The surface this binder covers belongs to a bacterial nucleotidyltransferase family protein. It combines a largely nonpolar patch, formed by two helices and a strand, with loops carrying charged and polar side chains. Structures and binding outcomes here are all computed predictions, not measurements.

Target sequence: MTAEQPSHAQRPDGSPSLPQKVIAIHEALESARVPHAIGGALALAYYAEPRATIDVDINVFVATERWPRVRDALEPLGVDVALEVAALERDGQARLWWDRNPVDLFFSYDPFHEEMRRAARRVPFAETTIPILSPEHLAVCKAMFDRPKDWLDIEQILVATESFEVPEIEAWLEAMVGEADPRLARLREILVRLSLA

Starting binder, the first working design: MSLYELWEELRELRKRVRSGRGGGDGDDAEEELIAFLESLSPEELIIILILIIEEFEDDDDDDDDDDDDDDDFYERFFRIIIIVAKKKRRR

Structure prediction before any mutation:
């Protein structure tokens, strides 16, 4: 039986809701055999106090040279896939739009990303499951972004998550930013304050 | 509960709270909301949170029917969802 009607959780104008967009993107990337995991505030909600978001943050576990495969999976959904390839290659990431929702793609270029792929967790999301970043790797990503709200998120992850590997967080952040980077020092201060180091 | 069922329940609760705003029944609607949210799994709460946030963002596009009252309602909803989510996580 084909799907005979759209989800009734659609927006009043008939466009898909954010949960429907997350599912559609996940299924499109799966069908295109693009390994991926959802991060950001959506993933945070599974580990800590949720924060408001309209963003879909997706680590795609392929290099930027594979952009055409990602593009071809997303474009039929209605995602605006226009971008400058040189900018994507320089930045390793891009912000796309599906109507009013940013779809932020983070491409892979480091052994850290392979570990993120391996450790990603599948969690219930509406009628299906989606892959999300592990709490350790979500914390590393937030430390790298280094916004005040990201550090609050990191503390919430550390307090709320019962099973995580603190040495892994510290080791990967050091590998990504270097021993002298202030972000590593800040992480260590937090770990001491929370009695985790 | 399916995405459809969650949205239907949320929509009905919102209608009830909005229509009862002029009376003394606001506390009863809030109790109903809390009971509904406490009945949900943590994963279902995440979906509800996303849907609420999306509704809140739509209200920025407003018509002349503004809506300090609507913003206050969504912020209160959001706050209640966070409190319930914290309770569920402690257990």
């Amino acid at each position: 039986m084909t799907a005979e009607q759209p989800s009734h959780a659609q927006r009043p104008d008939g466009s898909p809701s954010l949960p429907q967009k997350v599912i559609a993107i996940h299924e499109a990337l799966e069908s295109a055999r693009v390994p991926h995991a959802i991060g950001g505030a959506l993933a945070l909600a599974y580990y800590a106090e949720p924060r408001a978001t309209i963003d879909v943050d997706i680590n795609v576990f392929v290099a930027t040279e594979r952009w055409p495969r990602v593009r071809d999976a997303l474009e039929p959904l209605g995602v605006d896939v226009a971008l400058e390839v040189a900018a994507l290659e320089r930045d390793g990431q891009a912000r796309l739009w599906w109507d009013r929702n940013p779809v932020d793609l983070f491409f892979s270029y480091d052994p850290f990303h392979e570990e993120m792929r391996r450790a990603a967790r599948r969690v219930p999301f509406a009628e299906t499951t989606i892959p999300i970043l592990s709490p350790e790797h979500l914390a590393v990503c937030k430390a790298m972004f280094d916004r005040p709200k990201d550090w609050l998120d990191i503390e919430q992850i550390l307090v709320a998550t019962e099973s995580f590997e603190v040495p892994e967080i510290e080791a990967w952040l050091e590998a990504m930013v270097g021993e002298a980077d202030p972000r590593l020092a800040r992480l260590r201060e937090i770990l001491v304050r929370l009695s985790l180091a | 509960m399916s995405l459809y069922e969650l949205w239907e329940e949320l929509r009905e609760l919102r209608k009830r709270v909005r229509s009862g705003r002029g009376g003394g029944d606001g506390d009863d609607a809030e109790e109903e909301l809390i009971a509904f949210l406490e009945s949900l799994s943590p994963e279902e709460l995440i979906i509800i949170l996303i849907l609420i946030i999306e509704e809140f963002e739509d209200d920025d596009d407003d018509d002349d029917d503004d809506d300090d009252d609507d913003d206050d309602f969504y912020e209160r909803f959001f706050r209640i969802i966070i409190i319930v989510a914290k309770k569920k996580r402690r257990r």

## Candidate 1

With tyrosine in place of the binder's Leu3 and proline in place of Glu57, what would you anticipate for binding? A predicted decline.

Leu3, in the first helix, rests against target Ala9 and Pro19, while Glu57, in the third, touches target Ile54. The variant has no reliable placement. Tyrosine may be too bulky, or proline may disrupt its helix.

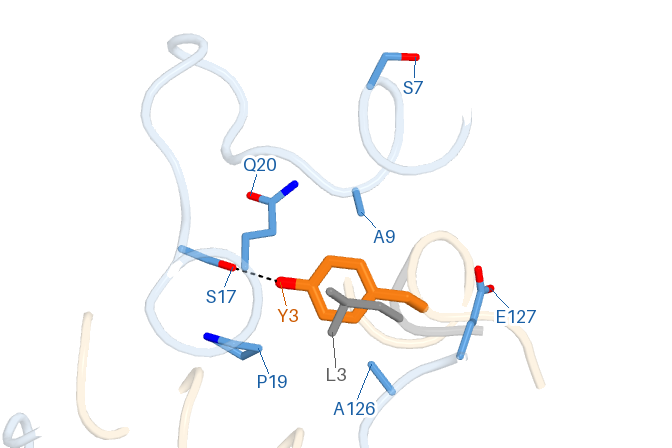
Tyrosine in place of Leu3 near target Ala9 and Pro19, with the old side chain gray, the new orange and the target's residues blue. Throughout, dashed lines are the polar contacts of just the one model drawn; a bond that most other predictions lack is treated as absent in the text.

## Candidate 2

Would isoleucine in place of the binder's Glu43 and arginine in place of Glu57 bind better or worse than the working design? Worse, by prediction.

These third-helix glutamates meet target Pro124 and Ile54, respectively. Replacing both makes the helix more positive and leaves its docking uncertain, but neither mutation can be singled out.

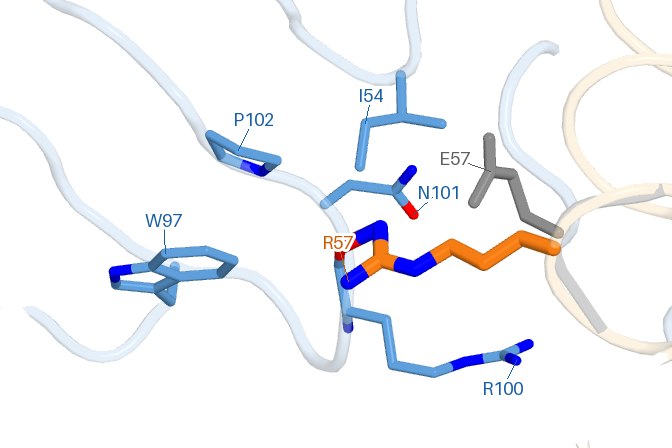
Arginine in place of Glu57 near target Ile54 and Arg100.

## Candidate 3

Do methionine in place of the binder's Ile47 and isoleucine in place of Leu51 improve recognition? No, predicted recognition worsens.

Ile47 lies against target Pro19, Phe125 and Ala126, and Leu51, one turn along, shares Pro19. Both replacements are nonpolar, yet no dependable complex emerges, suggesting that shape matters on this patch.

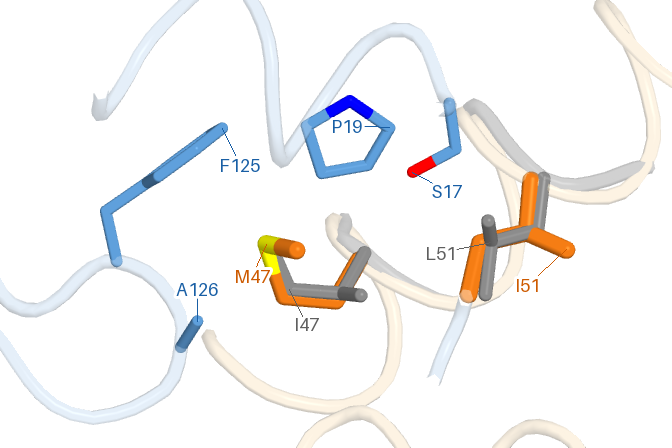
Methionine in place of Ile47 and isoleucine in place of Leu51, near target Pro19, Phe125 and Ala126.

## Candidate 4

Would arginine in place of the binder's Asp58 and alanine in place of Arg89 change binding? Yes, it is expected to weaken.

Asp58 forms salt bridges with target Arg11 and Arg100. Arg89, in the fourth helix, touches target Tyr47 and Ala48 and hydrogen-bonds to the latter's backbone. The variant's position is unresolved; charge repulsion at 58 and lost reach at 89 are both plausible causes.

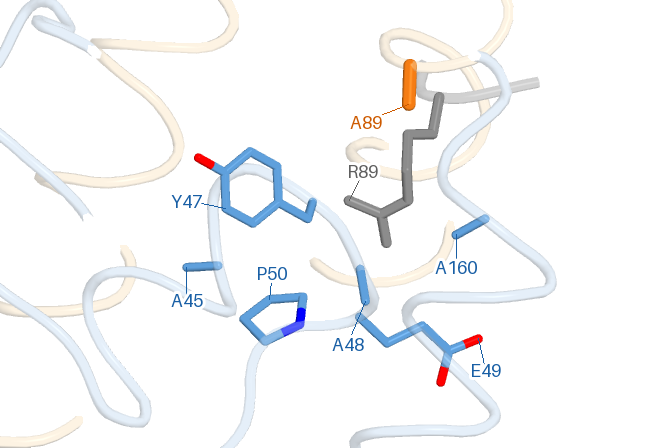
Alanine in place of Arg89 near target Tyr47 and Ala48.

## Candidate 5

What would you anticipate from threonine in place of the binder's Glu54? A decline in predicted binding.

Glu54 pairs with target Arg11, touches Ser17 and Leu18, and hydrogen-bonds to the Leu18 backbone. With threonine, the binder finds no convincing fit. This lone mutation suggests that the site needs a carboxylate, which serves both the arginine and the backbone.

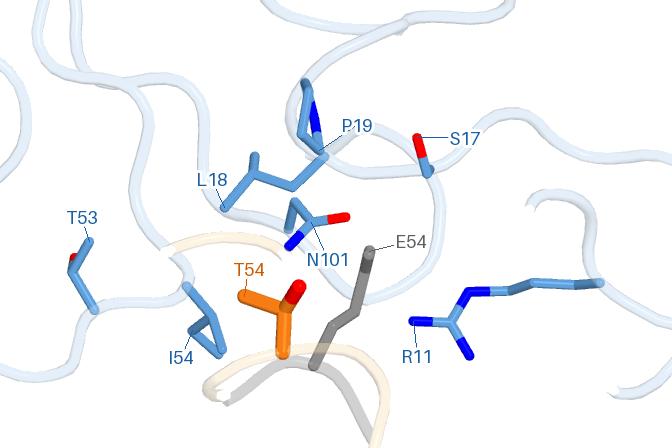
Threonine in place of Glu54 near target Arg11, Ser17 and Leu18.

## Candidate 6

Would methionine in place of the binder's Glu43 and valine in place of Leu51 bind better or worse? The prediction is worse than the working design.

The original residues touch target Pro124 and Pro19, respectively, and the variant cannot be placed reliably. As in earlier setbacks, 43 becomes nonpolar and 51 becomes beta-branched, which helices tend to disfavor. Either could be responsible.

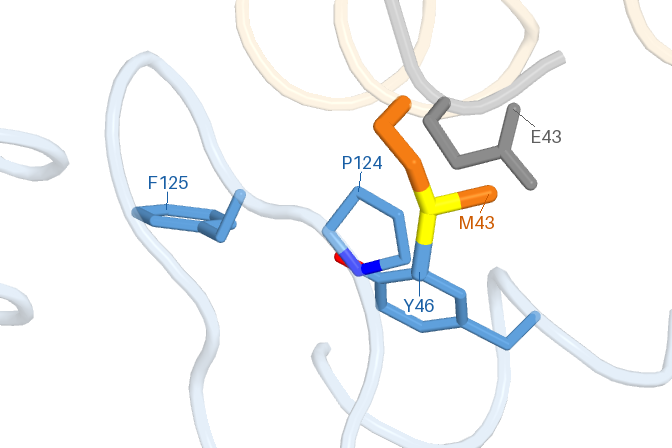
Methionine in place of Glu43 near target Tyr46, Pro124 and Phe125.

## Candidate 7

Do methionine in place of the binder's Leu3 and aspartate in place of Phe78 improve recognition? No, modelled recognition deteriorates.

Leu3 meets target Ala9 and Pro19, and Phe78, in the fourth helix, meets target Ala52. The new arrangement is uncertain. Methionine may fit less snugly, or aspartate may bring charge into a nonpolar contact.

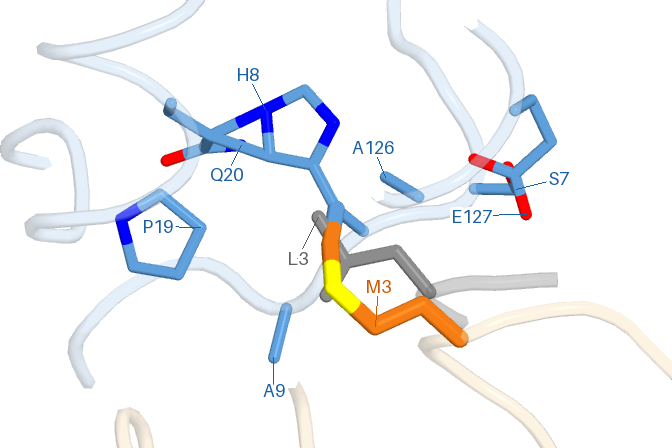
Methionine in place of Leu3 near target Ala9 and Pro19.

## Candidate 8

Would histidine in place of the binder's Leu49 make any difference to binding? Yes, it is predicted to strengthen.

Both side chains lean from the third helix onto target Pro50. A flat ring may suit proline better, although the unchanged contact does not explain the gain. His49 joins the working design.

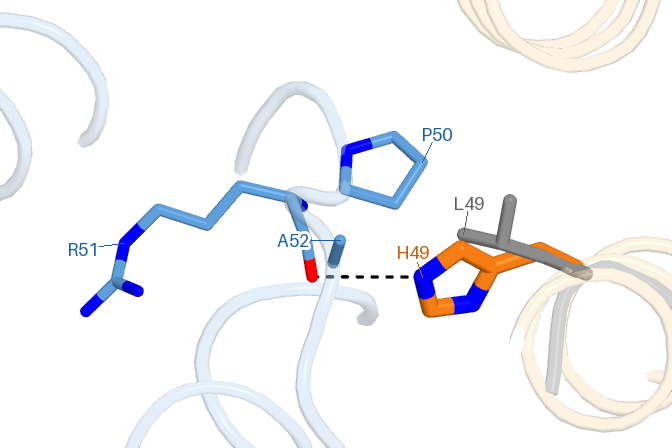
Histidine in place of Leu49 near target Pro50, Arg51 and Ala52.

## Candidate 9

What would you expect from aspartate in place of the binder's Glu54 and glutamine in place of Ala85? An improvement in computed binding.

Asp54 keeps the salt bridge to target Arg11 and both interactions with Leu18. It gives up Ser17 but gains Arg100, through a salt bridge and a backbone hydrogen bond. Gln85, in the fourth helix, touches target Pro50 as alanine does, and binder Tyr4 regains contact with target His8. The shorter acid may sit better between the arginines, though its effect is not isolated. Both mutations carry forward.

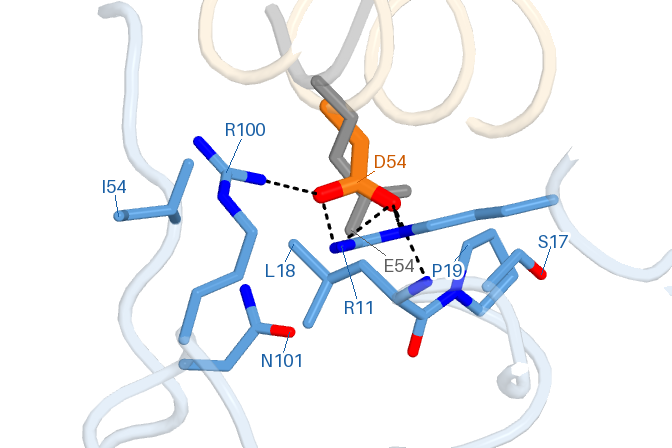
Aspartate in place of Glu54 near target Arg11, Leu18 and Arg100.

## Candidate 10

Would asparagine in place of the binder's Leu3 bind better or worse than the working design? Far worse, according to the prediction.

Leu3 now nestles among target Ala9, Pro19 and Gln20, with its backbone hydrogen-bonded to Glu127. Asparagine alone leaves the binder without a credible docking position, probably because a polar amide cannot replace leucine's hydrophobic fit.

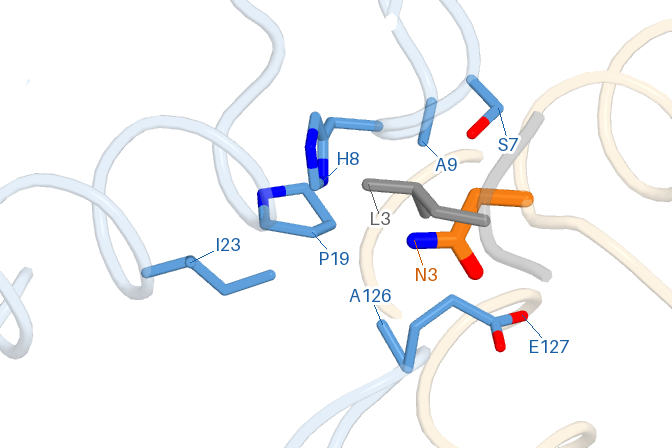
Asparagine in place of Leu3 near target Ala9, Pro19 and Glu127.

## Candidate 11

Do tryptophan in place of the binder's Leu3 and valine in place of Ile82 improve recognition? No, predicted recognition falls sharply.

Tryptophan brings a large ring to leucine's niche by target Ala9 and Pro19, while valine shortens a fourth-helix side chain touching target Glu49. No trustworthy complex results. Crowding at 3 would fit the tyrosine result, but valine may contribute.

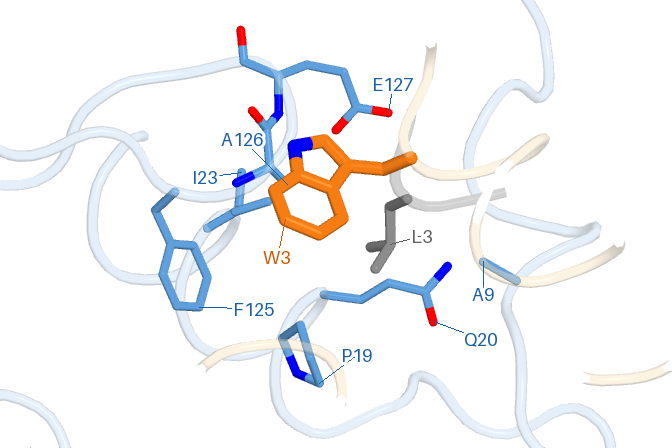
Tryptophan in place of Leu3, laid onto the earlier design's pose, near target Ala9, Pro19 and Gln20.

## Candidate 12

Would threonine in place of the binder's Ile53 and methionine in place of Gln85 alter binding? Yes, the modelled binding is stronger.

Binder Thr53 retains isoleucine's contact with target Ala52 and adds the target's own Thr53. Met85 stays against target Pro50. Elsewhere, binder Asp54 gains a hydrogen bond to target Asn101, while Leu3 loses touch with target Gln20. A smaller residue may let the loop settle closer, or methionine may cover proline better. Both enter the working design.

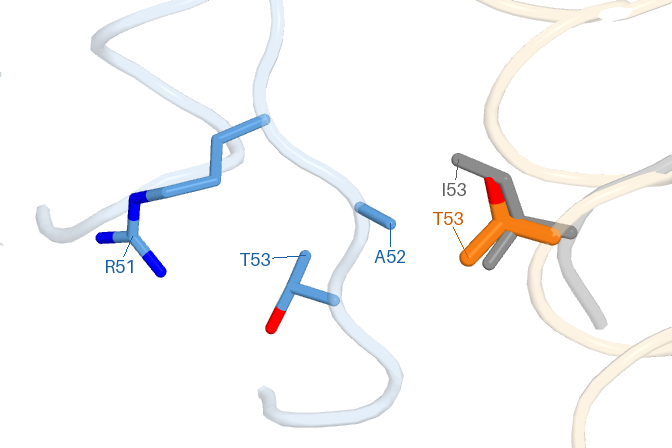
Threonine in place of Ile53 near target Arg51, Ala52 and Thr53.

## Candidate 13

What would you anticipate from leucine in place of the binder's Tyr4 and arginine in place of Glu57? Essentially no predicted change.

Tyr4 rests against target His8, whereas leucine only grazes Ser7, His8 and Ala9. Arg57 preserves the contact with target Ile54, perhaps because either residue offers a hydrocarbon stem. This casts suspicion on isoleucine at 43 in candidate 2, although the background differs. Neither mutation is kept.

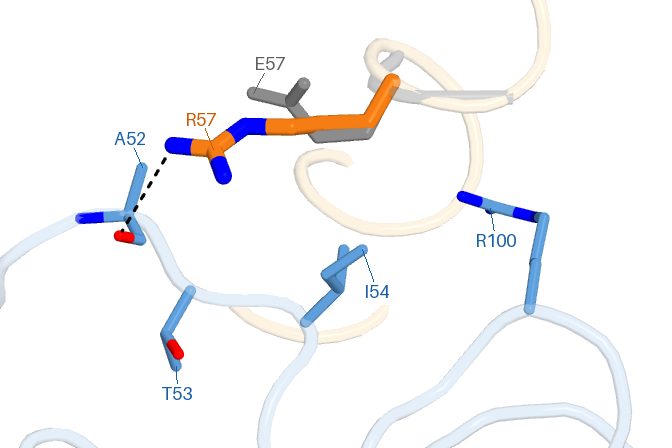
Arginine in place of Glu57 near target Ile54 and Arg100.

## Candidate 14

Would leucine in place of the binder's Trp7 and tyrosine in place of Leu51 bind better or worse? Better than the working design, by prediction.

Leu7, in the first helix, keeps tryptophan's contact with target Ala9 but forfeits its hydrogen bond to the Gln10 backbone. Tyr51 covers target Pro19 and extends to Ser17. Binder Leu3, Ile47 and Lys86 regain contacts with target Gln20, Pro19 and Glu49, respectively. A broad ring may cover Pro19 better than isoleucine or valine would, though the credit cannot be divided. Both mutations are retained.

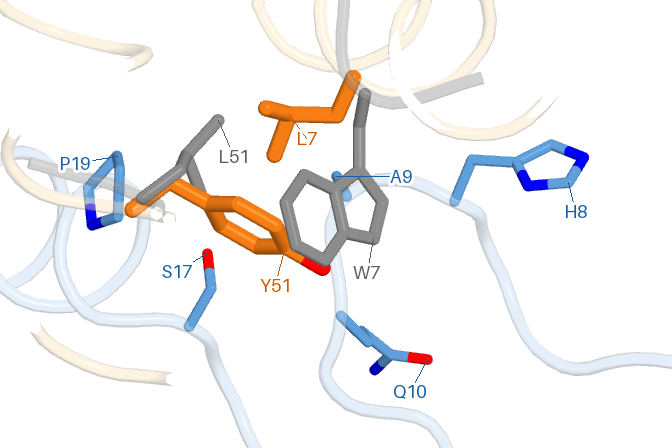
Tyrosine in place of Leu51 and leucine in place of Trp7, near target Ala9, Gln10, Ser17 and Pro19.

## Candidate 15

Does histidine in place of the binder's Asp61 improve recognition? No, predicted recognition is about the same.

Neither residue makes a lasting target contact from this spot on the third helix, which probably explains the indifference. Asp61 stays.

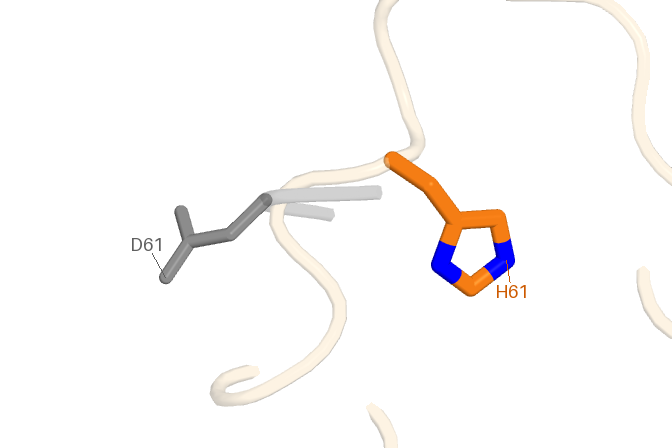
Histidine in place of Asp61, with the old binder laid onto the new pose and no target residue close enough to draw.

## What this target wants

Candidate 14 is the best overall, with a confidently modelled interface and far better predicted binding than the start. It carries the new Leu7, His49, Tyr51, Thr53, Asp54 and Met85.

Final sequence: MSLYELLEELRELRKRVRSGRGGGDGDDAEEELIAFLESLSPEELIIIHIYITDEFEDDDDDDDDDDDDDDDFYERFFRIIIIVMKKKRRR

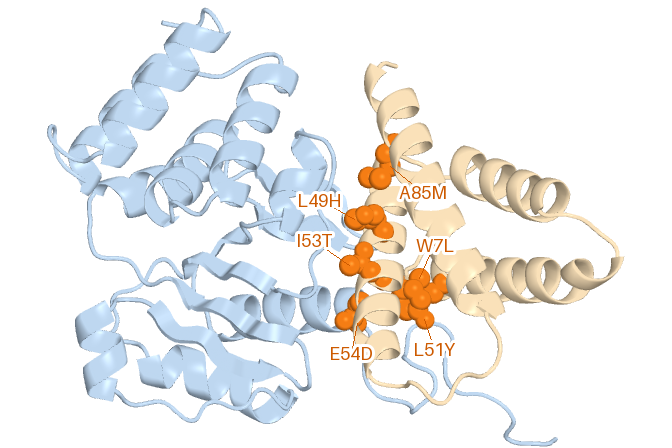
The final complex, with the target pale blue, the binder pale orange and side chains that differ from the start as orange spheres.

The predictions favor nonpolar cover around target Pro19 and Phe125, supplied by binder Leu3, Ile47, Ile50 and Tyr51, with Ile46 against target Ala45 and Tyr46. Every candidate replacing Leu3 fares worse. Target Arg11 and Arg100 appear to want acids, supplied by binder Asp54 and Asp58.

Along the target's loop from Ala48 to Thr53, the favored design sets His49, Ile82 and Met85 against Pro50, and a small threonine against Ala52. Binder Lys86 pairs with target Glu49, and Arg89 hydrogen-bonds to the target backbone. Binder positions 4, 57 and 61 show some tolerance.

The clearest mutations to avoid are asparagine at 3 and threonine at 54. On the weaker evidence of paired mutations, the predictions also discourage aromatics at 3, nonpolar residues at 43, beta-branching at 51, proline at 57 and positive charge at 58.